An antibody Fv against a PTS IIB subunit from Olsenella profusa

The target was the lactose/cellobiose-specific IIB subunit of the phosphotransferase system (PTS) of Olsenella profusa. Its site comprised two helical stretches, an adjoining loop and the start of the chain.

Target sequence: MRKVYLFCSAGMSTSMLAQRMQAVADEHEIPVRVDAFSVKQVDDICASDHPDVMLIGPQARFMYDSIHERHPDIPCAVIDQDDYGSLNGDRVLRQAIYLLKHEKQEGRA

Starting Fv: VH: QVQLVQSGAEVKKPGSSVKVSCKAFGGTDDVDIISWVRQAPGQGLEWMGRIFTIDGITNYAQKFQGRVTLIADKSTNTAYMELSSLRSEDTAVYYCAGQDFLDFNSGFDIWGQGTMVTVSS VL: DIQMTQSPSSLSASVGDRVTITCRASQGINKYLAWYQQKPEKAPKSLIYAASNLQSGVPSRFSGSGSGTDFTLTISSLQPEDFATYYCQQALRYPYTFGGGTKVEIK

Binder residues carry HC for the heavy chain or LC for the light chain, and residues without a prefix belong to the target. Numbering is sequential along each chain and follows no antibody scheme.

One side of the site ran through E27, H28, E29, I30 and P31, with R2 nearby. The other was a helix presenting hydrophobic I97, Y98 and L100 between the positive charges of R94 and K101. All structures and binding effects were computed, and none was measured experimentally. Each variant was built on and compared with the template, the best design so far, which at first was the starting Fv.

The first variant combined HC F52->L and HC F104->L. HC F52, in CDR-H2, rested on P31, while HC F104, in CDR-H3, sat among H28, I30, R94 and I97. The pair was predicted to weaken binding greatly, and the Fv could not be placed reliably on the target. Leucine is hydrophobic but lacks a broad, flat face, so ring shape probably mattered at one or both positions.

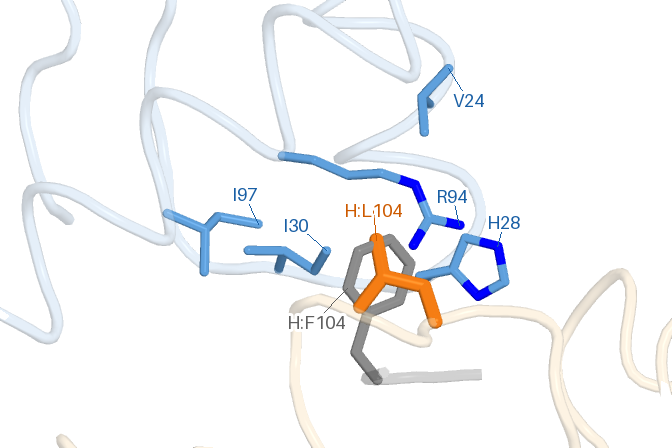
HC F104->L, with the old side chain in gray, the new one in orange and target V24, H28, I30, R94 and I97 in blue. Only one of the repeated predictions is pictured each time, with dashes for its possible hydrogen bonds; a bond that most other predictions lack is treated as absent in the text.

HC F101->S and HC F104->H changed two CDR-H3 phenylalanines that both lay against I30 and I97. This variant was far inferior by the score and gave no dependable complex. A small hydroxyl side chain and a polar imidazole were likely poor covers for the two isoleucines, although their separate effects were unknown.

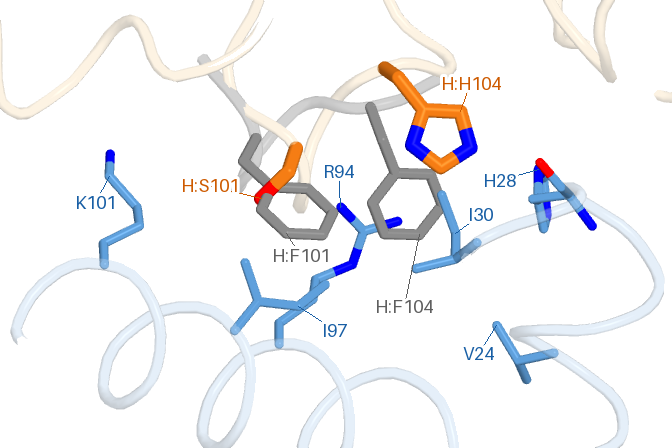
HC F101->S and HC F104->H beside target H28, I30, R94, I97 and K101.

Next, HC F52->M replaced the ring on P31, and LC Y32->K replaced the CDR-L1 ring against H28. The mutations were predicted to be severely damaging. The binding geometry was uncertain, but both exchanged a rigid aromatic group for a flexible chain, which may have fitted the target's rings less well.

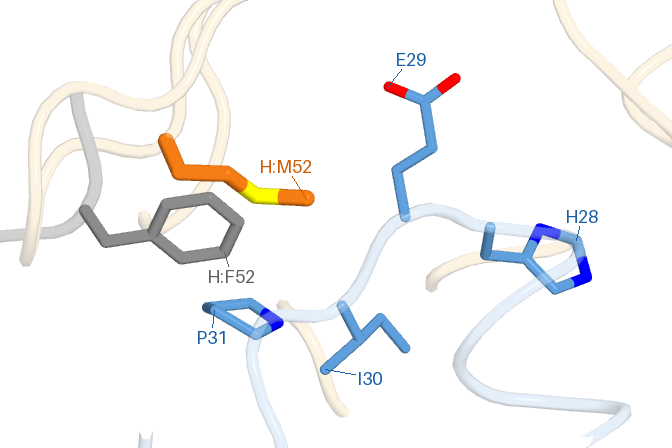
HC F52->M near target H28, E29, I30 and P31.

HC F52->V and HC I57->V shortened the two CDR-H2 side chains that met P31. Predicted binding weakened sharply, leaving no trustworthy arrangement to inspect. Proline offers a compact nonpolar surface, and two valines may have lacked the reach to cover it.

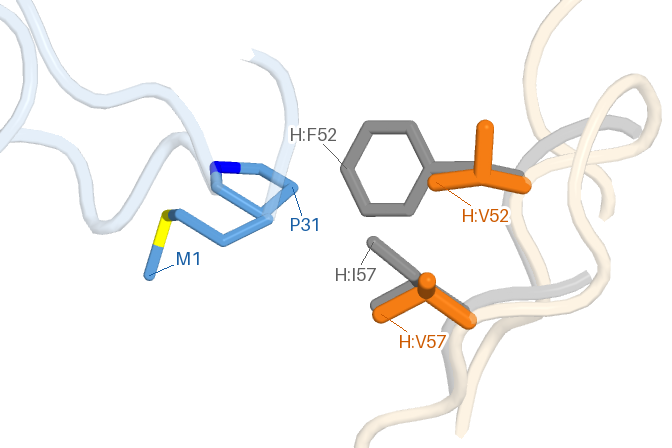
HC F52->V and HC I57->V with target M1 and P31.

HC D30->N neutralized a CDR-H1 residue that only grazed K101, while HC R50->L removed a CDR-H2 arginine hydrogen-bonded to the backbone of E29. By the score, the result fell far below the template, and its placement was unresolved. A leucine side chain cannot donate a hydrogen bond, making the arginine the likelier loss, though the change of charge near K101 could have contributed.

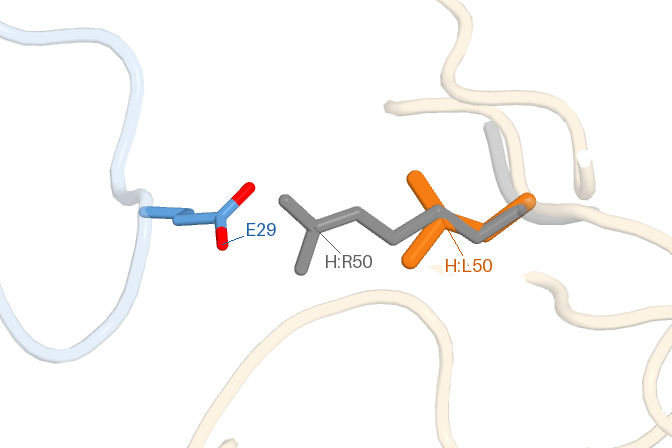
HC R50->L next to target E29.

HC N105->Q lengthened a CDR-H3 residue lying against H28, and LC R93->S shortened a CDR-L3 residue that formed a salt bridge with E29. Together they were predicted to be highly damaging. No reliable structure emerged to show whether the longer amide, the smaller LC residue or their combination was responsible.

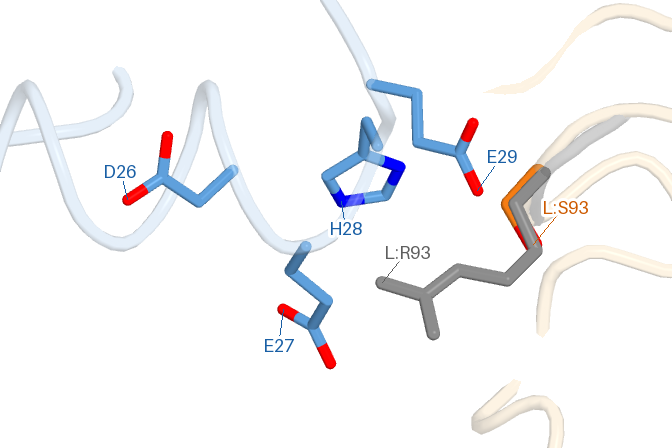
LC R93->S alongside target D26, E27, H28 and E29.

HC D55->Y changed the CDR-H2 aspartate that paired with R2, and HC F104->M changed the ring among H28, I30, R94 and I97. A large loss of binding was predicted, with no well-defined complex. This was another poor result involving the loss of HC F104, suggesting that its pocket preferred a six-membered aromatic ring, although the tyrosine's effect could not be separated.

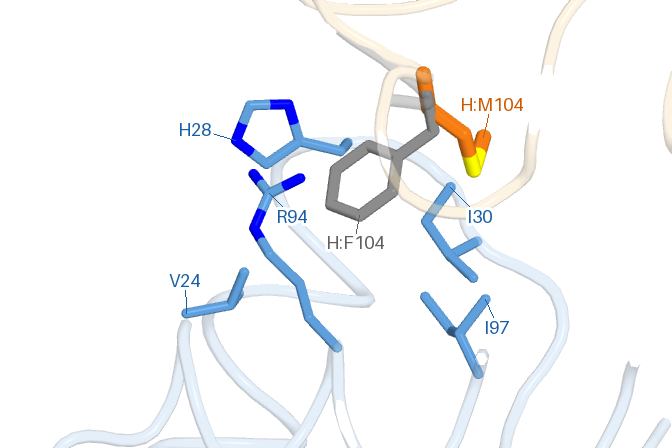
HC F104->M among target V24, H28, I30, R94 and I97.

HC F101->W enlarged the ring on I30 and I97, while HC N105->E put an acid at the position touching H28. The variant was inferior by the score, so the starting Fv remained the template. The tryptophan kept both isoleucine contacts and reached L100, and the glutamate left H28 for a salt bridge with R94. These apparently useful contacts did not explain the result. Crowding by the indole or the cost of desolvating a charge might have outweighed them.

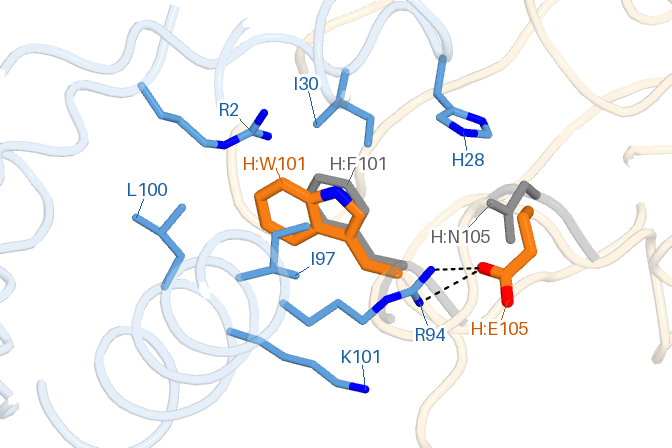
HC F101->W and HC N105->E with target H28, I30, R94, I97 and L100.

HC I54->Q and HC D55->W altered neighbors in CDR-H2. The isoleucine had leaned on L100, and the aspartate had lain against R2 in a salt bridge. The pair was predicted to strengthen binding, and both mutations entered the template.

HC W55 now spanned R2 and L100, while HC Q54 only brushed L100, K101 and E103. HC I57 gained contact with R2, and HC L102 stopped packing against R94 but kept its backbone hydrogen bond. An indole can lie along an arginine and cover a leucine at the same time, which plausibly repaid the lost salt bridge. Glutamine may also have suited the polar rim of the site, and neither mutation could be credited alone.

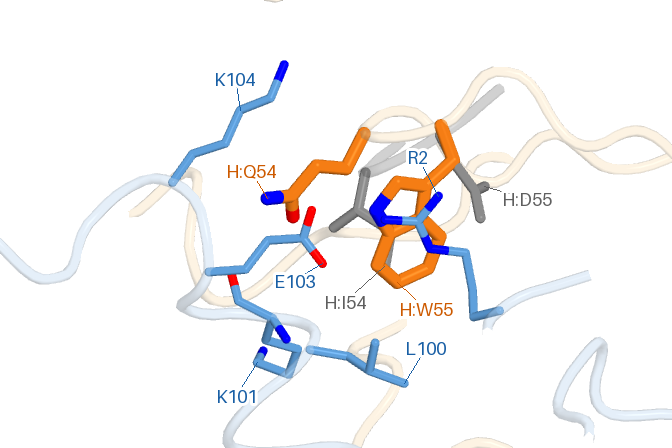
HC I54->Q and HC D55->W beside target R2, L100, K101 and E103.

HC F101->Y added a hydroxyl to a ring that, in this template, touched I30, I97 and K101. LC Y32->F removed one from the ring against H28. The variant was predicted to weaken binding drastically and had no credible placement. Burying a hydroxyl against the isoleucines was one possible cost, but a role for the LC hydroxyl was not excluded.

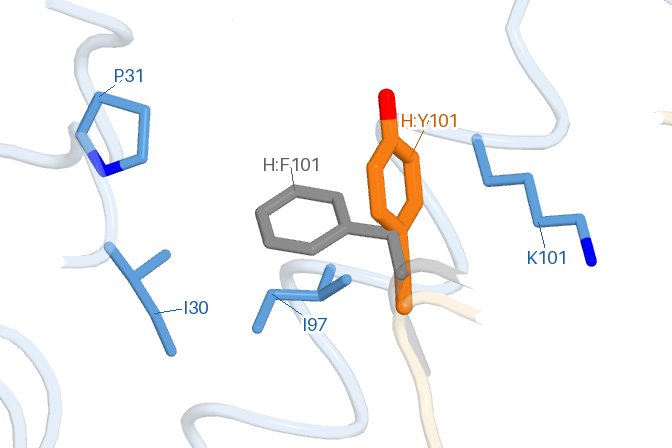
HC F101->Y near target I30, P31, I97 and K101.

HC I57->V trimmed the side chain touching R2 and P31, and LC Y96->F removed the hydroxyl from a CDR-L3 residue at the edge of H28. These mutations were predicted to be damaging. The valine kept P31 but lost R2, and the phenylalanine made no consistent target contact. A backbone hydrogen bond appeared between LC Y94 and E29, while one between LC L92 and H28 disappeared. The two trims may have loosened the fit on both chains.

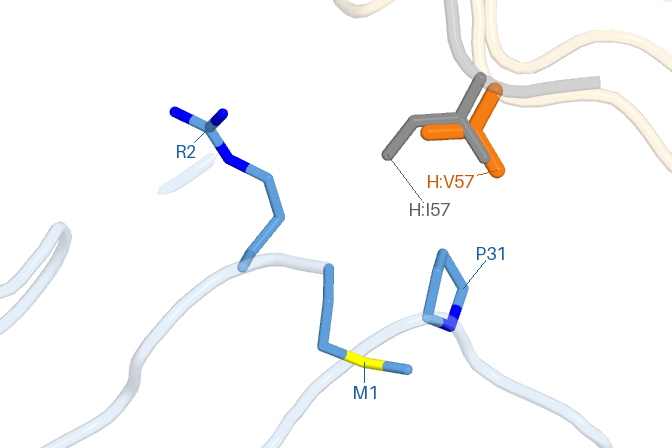
HC I57->V with target M1, R2 and P31.

HC W55->L reduced the side chain across R2 and L100. With it, HC L102->F enlarged a CDR-H3 residue that nestled against I97, Y98 and K101 and hydrogen-bonded through its backbone to R94. The outcome was far inferior by the score, and new contacts could not be assigned. Leucine may have been too short to span the tryptophan's partners, or phenylalanine too bulky against the helix.

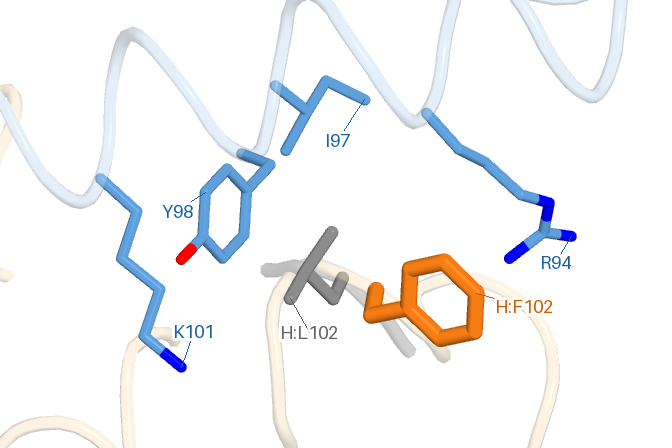
HC L102->F against target R94, I97, Y98 and K101.

HC R50->Y and HC F52->L changed the hydrogen-bond donor to the E29 backbone and the ring on P31. Binding was predicted to be much weaker, with no settled orientation on the target. Each position had already featured in poor variants, consistent with this loop needing both the reach of arginine and an aromatic face.

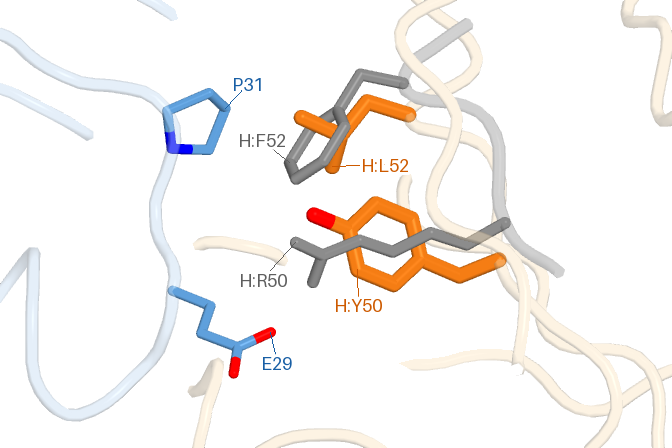
HC R50->Y and HC F52->L beside target E29 and P31.

HC R50->H placed a shorter side chain opposite the E29 backbone, and HC D100->W replaced a CDR-H3 acid salt-bridged to K101. The combination was predicted to be very damaging, and the modelled complex was unreliable. Histidine might not have reached the backbone, while tryptophan added bulk and could not balance the lysine's charge.

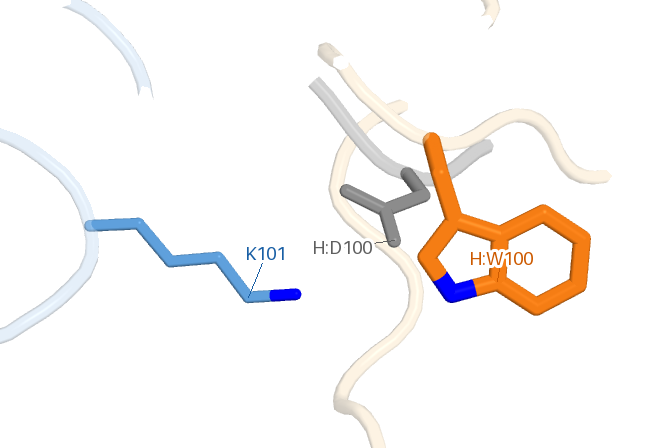
HC D100->W next to target K101.

HC F104->Y added a hydroxyl to the ring among H28, I30, R94 and I97, and LC Y94->K replaced a CDR-L3 ring resting on E29. The variant was inferior to the template by the score. The new tyrosine retained the phenylalanine's partners, and the lysine lay against E29 with a backbone hydrogen bond but no salt bridge. LC L92 lost its backbone bond to H28. That loss, or a hydroxyl in a largely nonpolar pocket, could have accounted for the decline.

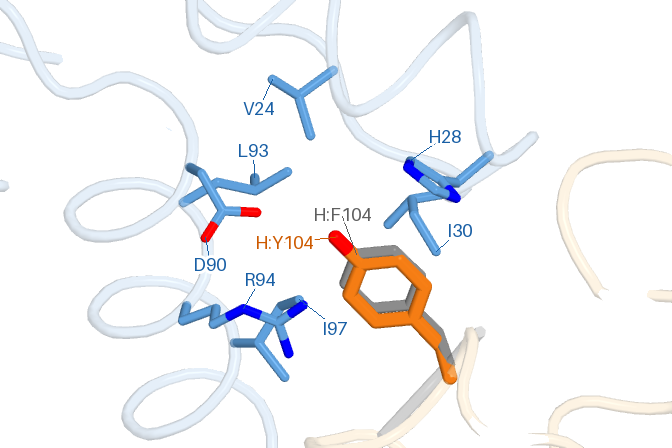
HC F104->Y among target V24, H28, I30, D90, L93, R94 and I97.

HC Q54->T shortened the residue skimming L100, K101 and E103, while HC W55->D returned the position covering R2 and L100 to aspartate. The pair was predicted to weaken binding. The salt bridge with R2 came back, but HC D55 did not cover L100, and the threonine made only glancing contact with R2 and K104. HC I57 also lost R2, and HC F101 lost K101. Broad packing appeared more valuable here than charge pairing.

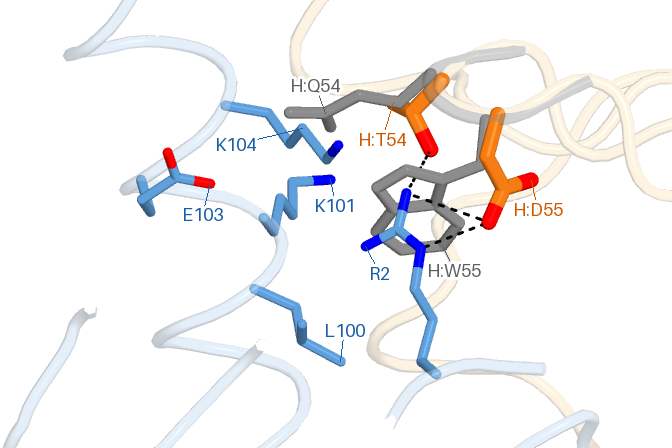
HC Q54->T and HC W55->D with target R2, L100, K101, E103 and K104.

HC D100->Y and HC F101->Y changed the acid paired with K101 and the adjacent ring on I30, I97 and K101. By the score this variant was greatly inferior, and it yielded no convincing binding geometry. It repeated two features of earlier poor variants, a lost charge partner for K101 and a hydroxyl near the isoleucines, either of which might have been costly.

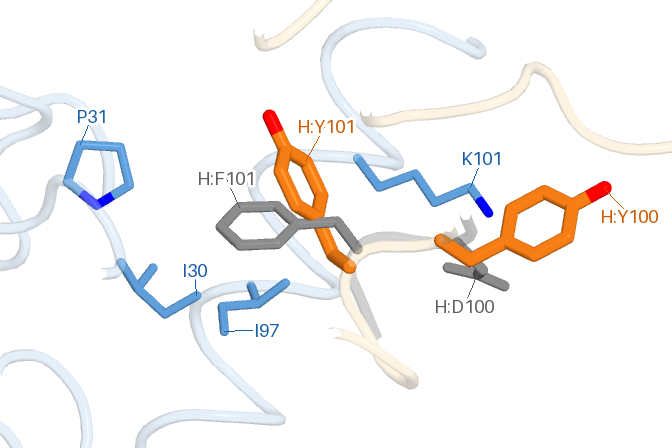
HC D100->Y and HC F101->Y near target I30, P31, I97 and K101.

LC L92->G and LC R93->S reduced two neighbors in CDR-L3. In the template, the leucine touched E27 and H28 and made a backbone hydrogen bond to H28, while the arginine lay against H28 and E29. The mutations were predicted to be advantageous, and both were kept.

The glycine made little contact, but the serine pressed against E27 and hydrogen-bonded to it. LC Y94 gained a backbone-to-backbone hydrogen bond with E27 and packing against H28, and HC R50 gained a bond to the H28 backbone. In exchange, HC N105 and LC Y32 ceased packing against H28, and HC I57 lost R2. A smaller, more flexible CDR-L3 probably allowed a different fit along E27 and H28. LC R93->S had fared very poorly beside HC N105->Q in the starting Fv, so that paired result had been a poor guide to its use in another setting.

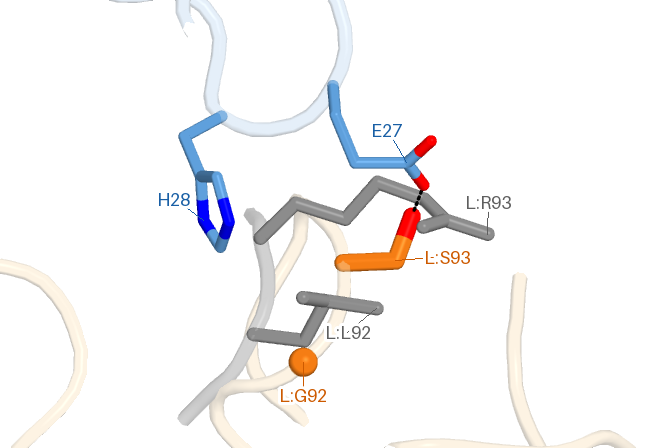
LC L92->G and LC R93->S beside target E27 and H28.

The best design overall carried HC I54->Q, HC D55->W, LC L92->G and LC R93->S. It was far superior to the starting Fv by the score, and its interface was predicted with confidence.

Final Fv: VH: QVQLVQSGAEVKKPGSSVKVSCKAFGGTDDVDIISWVRQAPGQGLEWMGRIFTQWGITNYAQKFQGRVTLIADKSTNTAYMELSSLRSEDTAVYYCAGQDFLDFNSGFDIWGQGTMVTVSS VL: DIQMTQSPSSLSASVGDRVTITCRASQGINKYLAWYQQKPEKAPKSLIYAASNLQSGVPSRFSGSGSGTDFTLTISSLQPEDFATYYCQQAGSYPYTFGGGTKVEIK

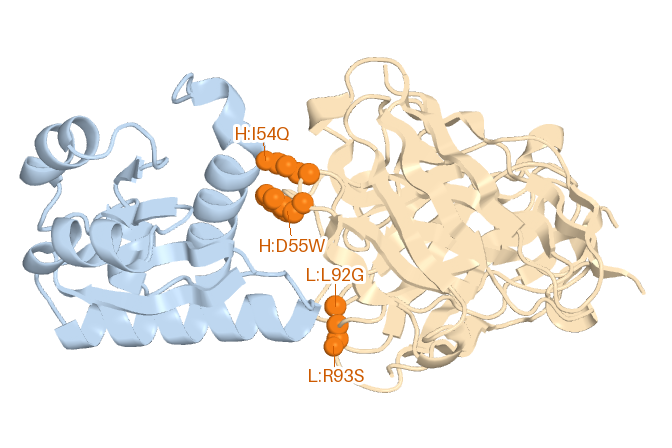
The whole final complex, with the target in pale blue, the binder in pale orange and side chains that differ from the start as orange spheres.

Taken together, the predictions favored a hydrophobic CDR-H3 center, with phenylalanines at HC 101 and HC 104 over I30 and I97, and leucine at HC 102 against I97, Y98 and K101. Polar contacts surrounded it. HC D32 and HC D100 formed salt bridges with K101, the HC D29 backbone hydrogen-bonded to the same lysine, and HC N105 and the HC L102 backbone hydrogen-bonded to R94.

In CDR-H2, they favored arginine at HC 50 to reach the backbone of H28 and E29, with HC F52 and HC I57 covering P31. A large aromatic at HC 55 spanned R2 and L100, beside a glutamine at HC 54 that hydrogen-bonded to the L100 backbone in the final model. In CDR-L3, they favored glycine at LC 92 with a small hydrogen-bonding residue at LC 93 facing E27, while LC Y94 lay along E27 to E29 and LC Y96 hydrogen-bonded to H28.

Because mutations always came in pairs, preferences at single positions remained inferences. The predictions argued against replacing or hydroxylating the central phenylalanines, shrinking the side chains on P31, and giving up HC R50 or the charge of HC D100. They favored close packing and hydrogen bonds to the target's backbone over variants that offered a salt bridge to R2 or R94.